# Mutational analysis of a minibinder against a FLYWCH-type domain-containing protein

A strand phenylalanine, touched by side chains from two binder helices, marks the site examined here on a FLYWCH-type domain-containing protein from Elysia.

Target sequence: MELFVTERGNKGLRFNNYTYRLIEVNKKSKRFRCTKKDCPASLLTDCDEQNIVKIGKPHNHEAPSTHAKEMQTARASIKRKAEDSLNERPSKLVCSVVSSFSTITSRDLDNLTRQVRQYRLKSRPKLPKTREEVLSVLRDYDSDFIMEIDESLQICLITTVENLNFLSSSTHILADGTFQFCPRYFYQLYTFHGTRNGHFIPCVFALLPNKKEATYTRALQMPRHV

Starting binder sequence: SNEYRRQFDFLFKNVISVRQLFAFILIALAEVANETGDEEIEDELQEIYLELWEVADMEDELSKEELKEKYQEVFEKFMEVANR

Predicted structure:
Amino acid sequence: MELFVTERGNKGLRFNNYTYRLIEVNKKSKRFRCTKKDCPASLLTDCDEQNIVKIGKPHNHEAPSTHAKEMQTARASIKRKAEDSLNERPSKLVCSVVSSFSTITSRDLDNLTRQVRQYRLKSRPKLPKTREEVLSVLRDYDSDFIMEIDESLQICLITTVENLNFLSSSTHILADGTFQFCPRYFYQLYTFHGTRNGHFIPCVFALLPNKKEATYTRALQMPRHV
Amino acid sequence: SNEYRRQFDFLFKNVISVRQLFAFILIALAEVANETGDEEIEDELQEIYLELWEVADMEDELSKEELKEKYQEVFEKFMEVANR
Repeated sequence: MELFVTERGNKGLRFNNYTYRLIEVNKKSKRFRCTKKDCPASLLTDCDEQNIVKIGKPHNHEAPSTHAKEMQTARASIKRKAEDSLNERPSKLVCSVVSSFSTITSRDLDNLTRQVRQYRLKSRPKLPKTREEVLSVLRDYDSDFIMEIDESLQICLITTVENLNFLSSSTHILADGTFQFCPRYFYQLYTFHGTRNGHFIPCVFALLPNKKEATYTRALQMPRHV
Repeated sequence: SNEYRRQFDFLFKNVISVRQLFAFILIALAEVANETGDEEIEDELQEIYLELWEVADMEDELSKEELKEKYQEVFEKFMEVANR
């Protein structure tokens, strides 16, 4: 038996997965009625609400299953968390929410994961248009991205641990500049490639503000200090 | 322009992680959105940006090859808009 307060502020009681609302207070007892419309079920407690004294008529409906309650709780929690955290993988978010639940199936996990994606679509910020906004989106996308910034030269490197490990084991490094960009927006994408067995693997993106030699020199040095 | 396609095709063939495809498409979207003065093009790029995020949110569910194909679909939509 569990006591609670309803959304309207009235006293409620849970028993055997049914919910009841307080409808009558007598000198020696309190009467609770099932919250489902047209259900005749009731029970009496003592005045202290510590014990059920009498169970009245039976319910005319089945109680919500443990699974239905777990799913309702899961959906409410993922809705809030999905809107509050845009950088956690949906499957990990769902697993953390349901880790204590006992009735959740793998199909339920897939459905909840899809719902996280749906909730996030409404919360995604507008398309970034500045360098700083792009970097912010990339941080939200994956906390495991390694972003090294030289603010004095306005250089940003974007890479991953896997790509750095490949680059560190490569015998040669090839640099390739690919975008011409408008100076107003300060984008030039430069790519550092590692080589293995004659294959060129893109490892590091460098966002450069200009084509000056000092900028290229600094960008080539930065991967060694990550 | 052909520069976006050349670089995307190289990344598509050679990346170790699809995360570089996300980053590339994002940077390309931002560049075109910042250069255009056309509200209709900006709205279309916004829709493509949402599709980019839909693919990103599937990274736990799909294989690397499936994700590459979905990122390519997003990139093709970007190219259609960028070439107008």

This residue, target Phe205, meets helices 1 and 2 of the 84-residue binder, while helix 3 lies along the target loop around Leu127. All mutations are in the binder, and every residue numbered above 84 belongs to the target. The structures and binding outcomes are all computational estimates, and none has been measured. Each mutant is made from the current lead, initially the starting design.

(1) The E61D mutant is predicted to bind the target about as well as the starting design. In helix 3, Glu61 forms a salt bridge with target Arg117. The shorter Asp61 pairs with Arg89 instead, while binder Glu59 loses its own bridge to that arginine. This exchange of charged partners appears to matter little, and the mutation is not kept.

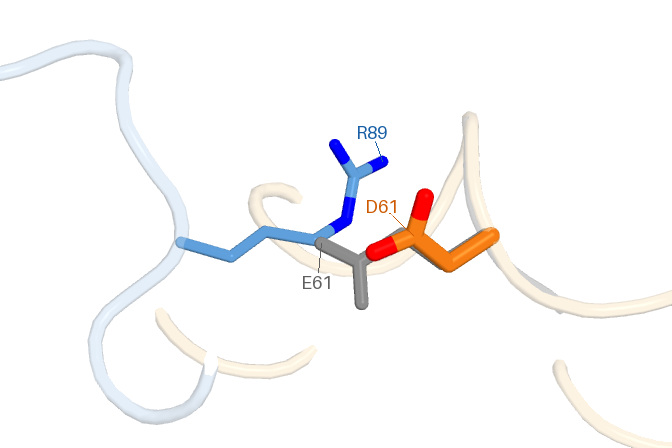
E61D near target Arg89, with the old binder laid onto the new pose, the old side chain gray, the new one orange and the target blue. Only one of the repeated predictions is pictured each time, with dashes for its possible hydrogen bonds; a bond that most other predictions lack is treated as absent in the text.

(2) The Y49A/Y71R mutant is set against the current lead, and its predicted binding is far inferior. No reliable pose is obtained. In the lead, Tyr49 of helix 3 rests on target Lys126, Leu127 and Pro128, whereas Tyr71 of helix 4 only grazes Tyr141. Removing the ring that covers the loop is the likelier cause, although neither mutation is tested alone. Both are dropped.

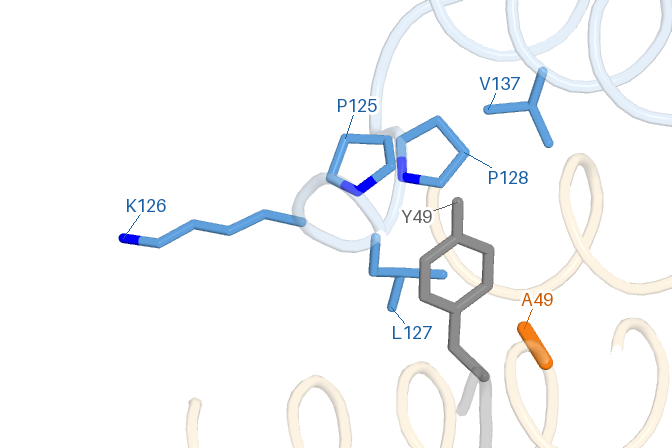
Y49A laid onto the earlier design's pose, beside target Lys126, Leu127 and Pro128.

(3) Against the current lead, the E31Q mutant wins on predicted affinity. Glu31 of helix 2 contacts target Phe181, while Gln31 lies against Phe179 and Phe186 and hydrogen-bonds to the Tyr187 backbone. Binder Ile27 and Ala30 also gain packing. A neutral amide, which can donate a hydrogen bond, probably suits this aromatic patch better than a carboxylate. E31Q is carried forward.

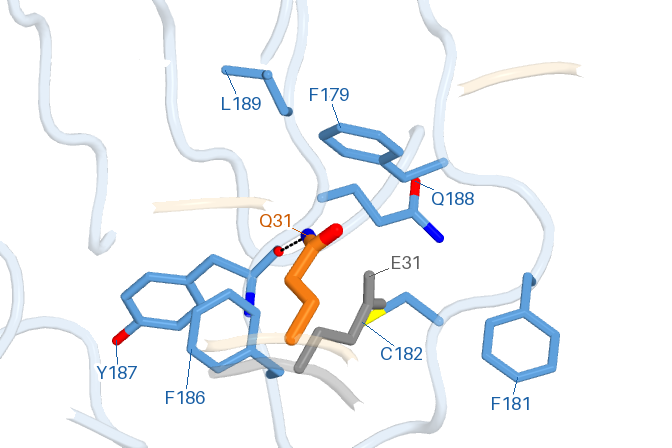
E31Q among target Phe179, Phe181, Phe186 and Tyr187.

(4) The S17D/Q20M mutant is expected to bind about as well as the current lead. Loop residue Ser17 has no steady partner, whereas Asp17 hydrogen-bonds to target Thr160 but sits near the like charge of Glu162. In helix 2, Met20 keeps contact with Phe205 and trades the glutamine's bond to the Pro202 backbone for packing against Val204. Gains and losses may cancel, and the lead is unchanged.

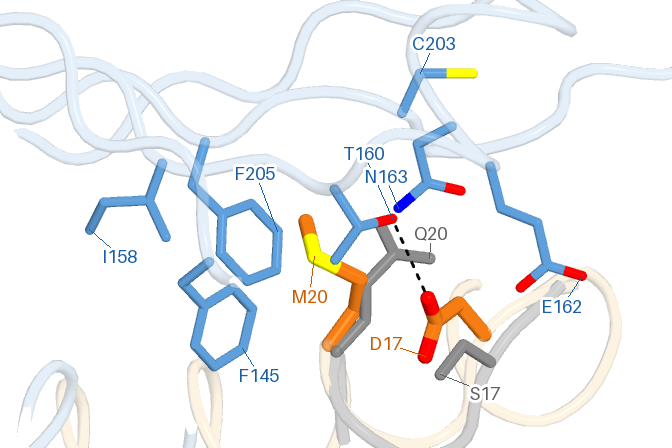
S17D and Q20M with target Thr160, Glu162 and Phe205.

(5) The E3S/E35T mutant is compared with the current lead, and its computed binding is indistinguishable. In helix 1, Ser3 gives up the glutamate's contact with target Thr178 and merely brushes Gln180. In helix 2, Thr35 retains Pro183 but loses Cys182. Neither glutamate seems essential, and neither mutation is adopted.

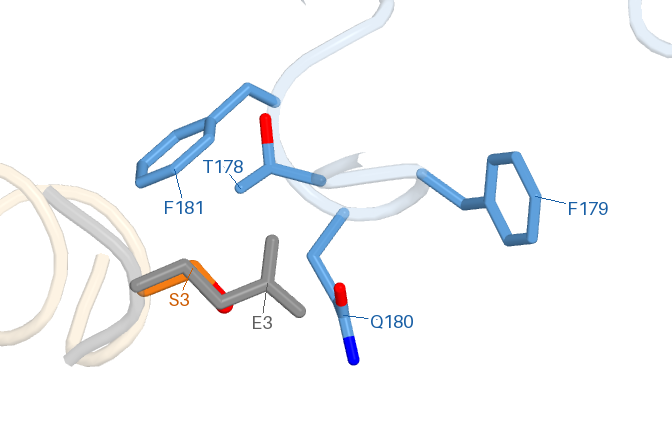
E3S beside target Thr178 and Gln180.

(6) Against the current lead, the Q20Y/Q31E mutant loses on predicted affinity. Tyr20 exchanges the bond to target Pro202 for bonds to Asn163 and the Cys203 backbone, and also reaches Phe145. Glu31 forfeits the bond to the Tyr187 backbone. Given mutant 3, the reversion could explain the decline, leaving the tyrosine's own effect unknown. The pair is discarded.

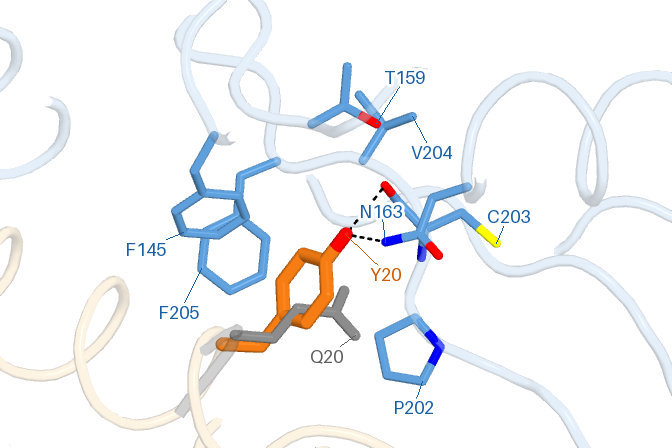
Q20Y among target Phe145, Asn163, Cys203 and Phe205.

(7) The A30V/D60L mutant is predicted to bind the target better than the current lead. Ala30 of helix 2 touches target Pro128 and Phe186, and the larger valine adds Leu127, Lys129 and Val134. In helix 3, Leu60 abandons the aspartate's contacts with Arg89 and Ser91 and finds no steady replacement. Fuller packing at position 30 is a plausible explanation, but the two effects are not separated. Both mutations join the lead.

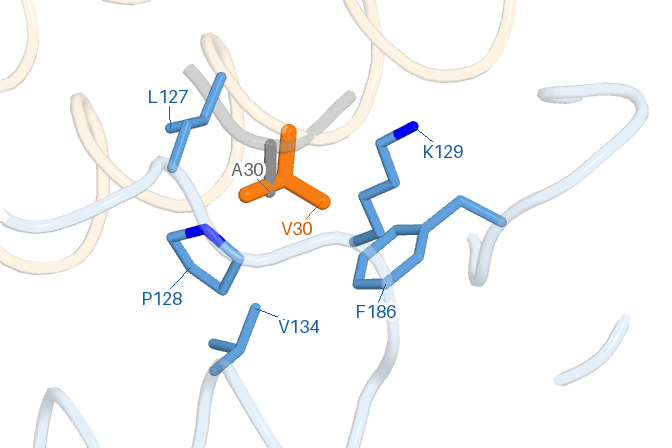
A30V among target Leu127, Pro128, Lys129, Val134 and Phe186.

(8) The F10A/R19Y mutant is set against the current lead, and its modelled binding is much weaker. Ala10 in helix 1 loses the ring's contacts with target His193, Phe200 and Pro202. Tyr19 in helix 2 still lies against Tyr141 and Phe145 but cannot replace the arginine's salt bridges to Asp142 and Glu162. Lost packing and lost charge may both contribute, and the lead stands.

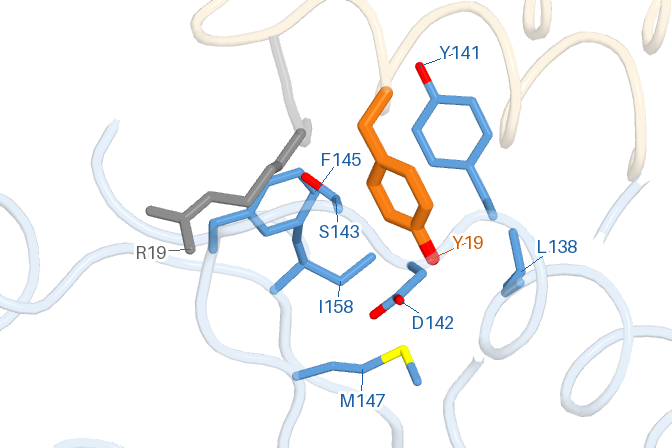
R19Y beside target Tyr141, Asp142 and Phe145.

(9) Against the current lead, the M58F mutant loses on computed affinity. Neither side chain makes a steady target contact from this helix 3 position. Elsewhere, binder Gln31 and Glu35 lose target Pro183 while Gln7 gains a hydrogen bond to Thr178. The contacts offer no clear explanation, and Met58 is retained.

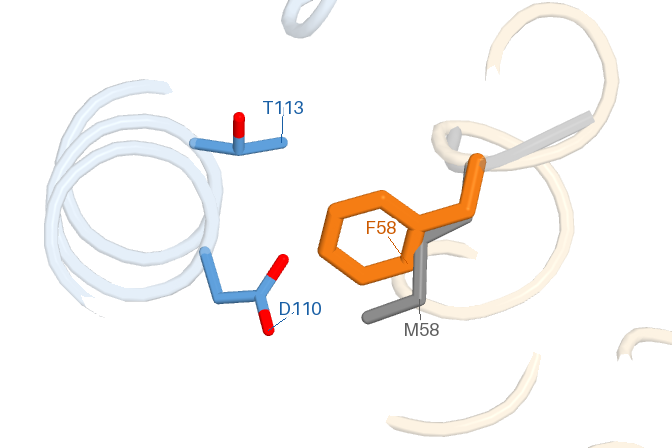
M58F near target Asp110 and Thr113, with the old binder laid onto the new pose.

(10) The R6K mutant is predicted to bind far worse than the current lead. Arg6 of helix 1 forms a salt bridge with target Asp176, whereas Lys6 has no lasting contact. Binder Phe24 and Ile27 also lose packing against the target strands. Positive charge alone seems insufficient, perhaps because the bridge needs arginine's reach and forked guanidinium group. Arg6 stays.

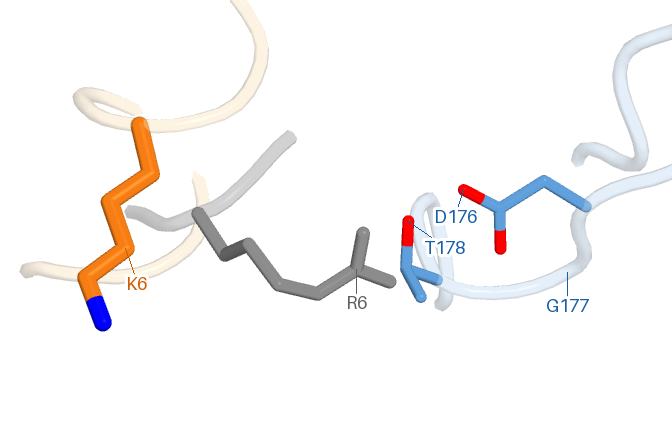
R6K beside target Asp176, Gly177 and Thr178.

(11) The L29R/V30I mutant is compared with the current lead, and its predicted binding is far inferior. The binder cannot be placed with confidence. In the lead, both helix 2 residues lie against target Leu127, and Val30 also meets Pro128, Lys129, Val134 and Phe186. Arginine may bring charge into a nonpolar contact, or isoleucine may overfill the space that valine occupies. Neither is kept.

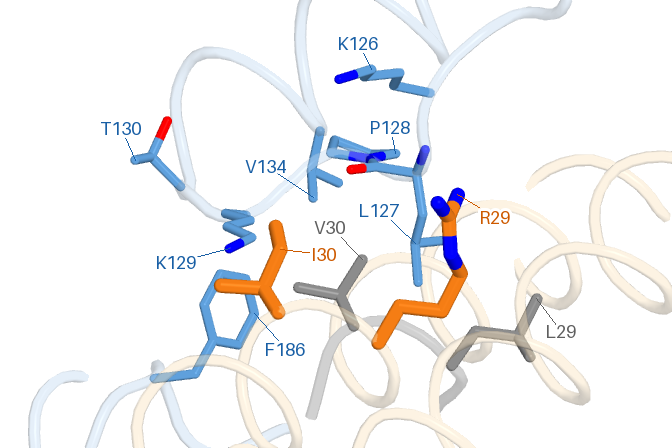
L29R and V30I laid onto the earlier design's pose, near target Leu127, Val134 and Phe186.

(12) Against the current lead, the R19N mutant loses on modelled affinity. Asn19 still touches target Tyr141 and Phe145, but a hydrogen bond to Asp142 replaces the salt bridges to Asp142 and Glu162. Together with mutant 8, this suggests that the acidic patch prefers a long, positively charged partner. Arg19 is retained.

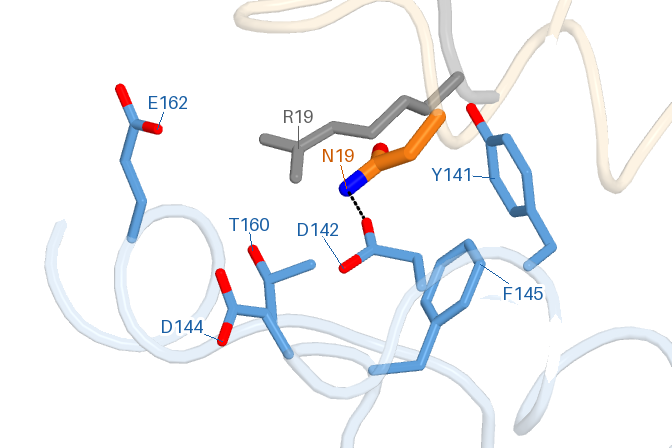
R19N among target Tyr141, Asp142, Phe145 and Glu162.

(13) The A23P/E35I mutant is expected to bind much worse than the current lead. Ala23 sits against target Phe205, whereas Pro23 meets Leu138 and Ile158. Ile35 still touches Arg184 but loses the glutamate's backbone bonds to Arg184 and Tyr185. Binder Arg6 also loses its salt bridge. Proline, lacking a backbone NH, may distort helix 2, though its effect is not isolated. Both mutations are dropped.

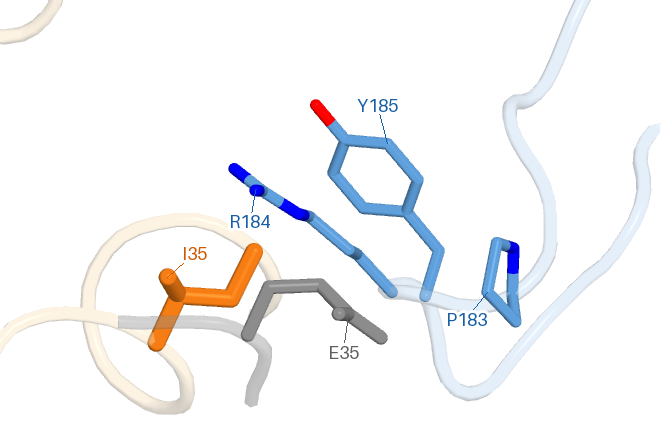
E35I beside target Pro183, Arg184 and Tyr185.

(14) The R6S/L60D mutant is set against the current lead, and its computed binding is far poorer. Ser6 loses the bridge to target Asp176, while Asp60 recovers the Arg89 and Ser91 contacts that leucine lacks. Mutant 10 points to the missing arginine as the likely cause, without excluding a cost from the reversion. The lead is unchanged.

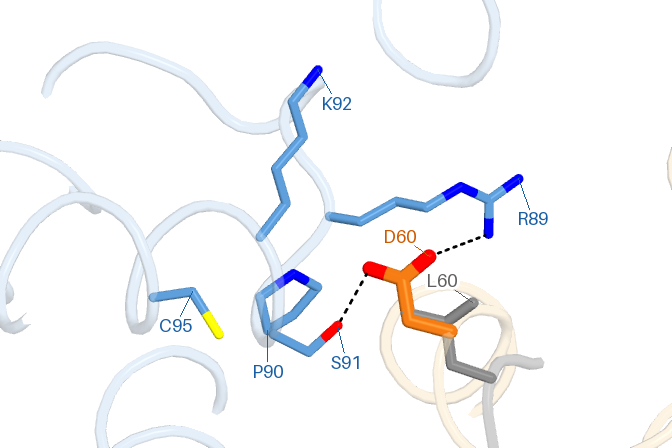
L60D near target Arg89, Pro90 and Ser91.

(15) Against the current lead, the I16K/E35Q mutant wins on predicted affinity. Loop residue Lys16 keeps the isoleucine's contact with target Ile201 but not Phe166. Gln35 gives up the glutamate's backbone bonds and only skims Tyr185. These local losses do not explain the gain. It may arise indirectly in helix 1, where Arg6 adds a hydrogen bond to the target Gly177 backbone and Gln7 settles against the same glycine. Both mutations are carried forward.

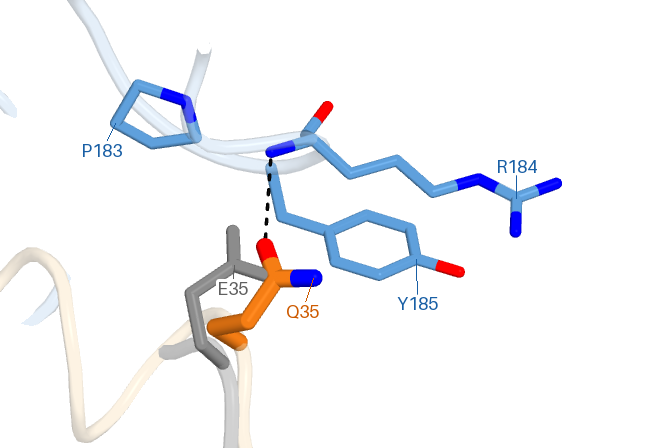
E35Q beside target Pro183, Arg184 and Tyr185.

(16) The L26K mutant is predicted to bind far worse than the current lead. It yields no dependable model of the complex. Leu26 of helix 2 nestles among target Pro128, Val137 and Leu138, where a lysine would probably bury its charge without a partner. Leu26 stays.

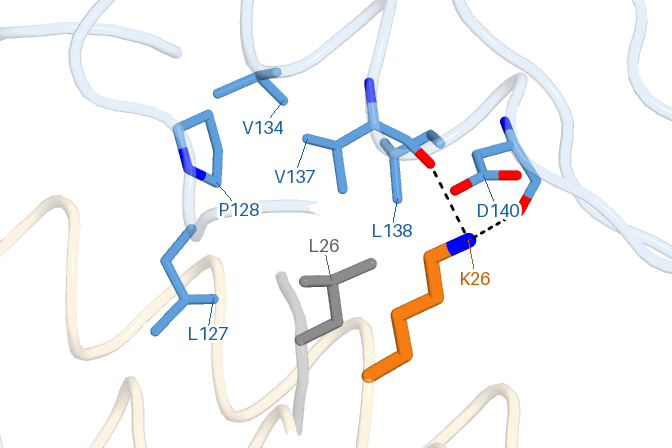
L26K laid onto the earlier design's pose, among target Pro128, Val137 and Leu138.

(17) The Q7N mutant is compared with the current lead, and its modelled binding is far inferior. Gln7 of helix 1 lies against target Gly177 and Thr178. Asn7 keeps Thr178 and even bonds to the Gly177 backbone, but binder Gln20, Phe22 and Asn34 each lose some packing. The shorter side chain may draw the binder out of register, although the local contacts do not account for so large a drop. Gln7 is retained.

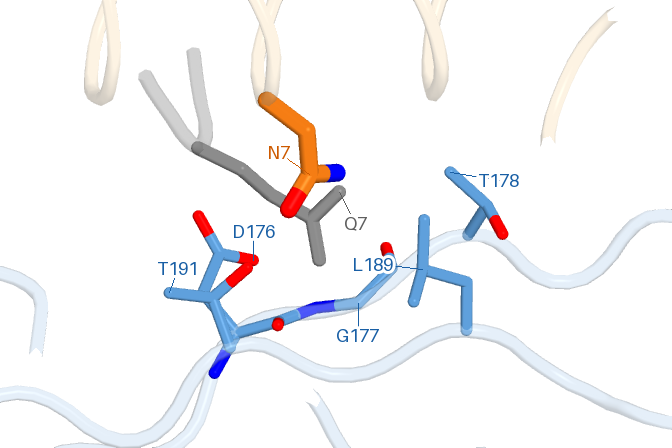
Q7N beside target Asp176, Gly177 and Thr178.

(18) Against the current lead, the F24L/E59D mutant loses heavily on predicted affinity. Phe24 of helix 2 covers target Leu189 and Phe205, whereas Leu24 meets Ile158, Phe205 and Leu207. In helix 3, Asp59 bonds to Ser91 in place of Tyr141. The binder shifts, and Arg6 loses both Asp176 and Gly177. Either smaller side chain could prompt this movement, and neither is adopted.

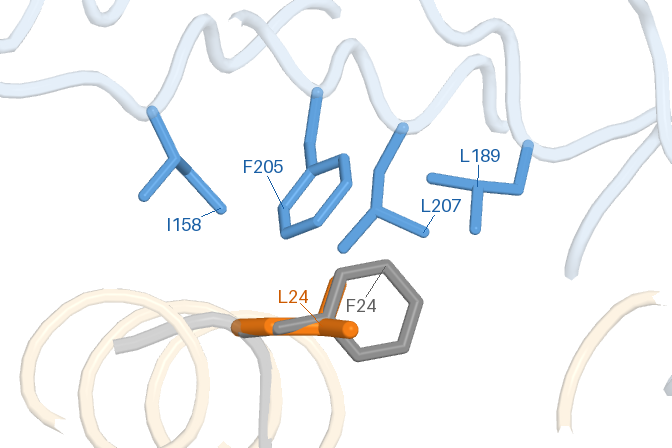
F24L among target Ile158, Leu189, Phe205 and Leu207, with the old binder laid onto the new pose.

The best design overall is mutant 15, which carries I16K, A30V, E31Q, E35Q and D60L. Its interface is modelled with confidence, and its predicted binding is far better than that of the starting design.

Final binder sequence: SNEYRRQFDFLFKNVKSVRQLFAFILIALVQVANQTGDEEIEDELQEIYLELWEVADMELELSKEELKEKYQEVFEKFMEVANR

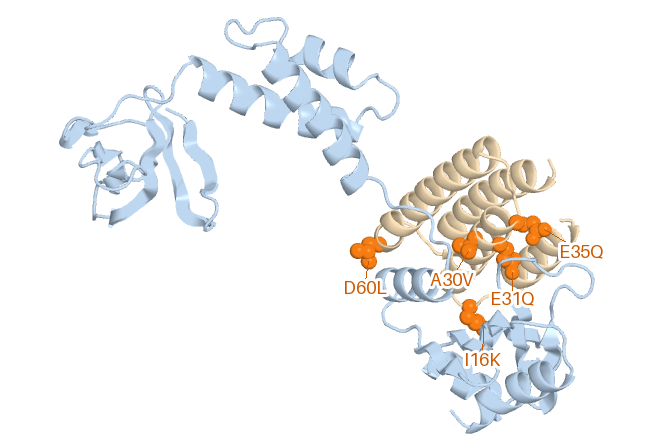
The final complex, with the target pale blue, the binder pale orange and the side chains that differ from the start as orange spheres.

The predictions favor a binder with a closely fitted nonpolar face on helix 2. Ala23, Phe24 and Ile27 cover the target strands around Leu189, Phe205 and Leu207, while Phe22, Leu26, Leu29 and Val30 meet the stretch from Leu127 to Tyr141. Aromatic residues flank this face, with Phe10 against target His193 and Phe200 and Tyr49 over the Leu127 loop, although the evidence for both comes from double mutants.

The favored polar residues are specific: arginine at position 6 for target Asp176, glutamine at 7 beside Gly177 and Thr178, arginine at 19 for the acidic patch around Asp142, and neutral glutamine at 31 for the Tyr187 backbone. Binder positions 3, 35 and 61 appear more tolerant. The predictions disfavor charge on the nonpolar face and shorter substitutes at positions 6, 7 and 19, however conservative. Less directly, they also argue against proline within helix 2 and against trimming the aromatic side chains at positions 10, 24 and 49.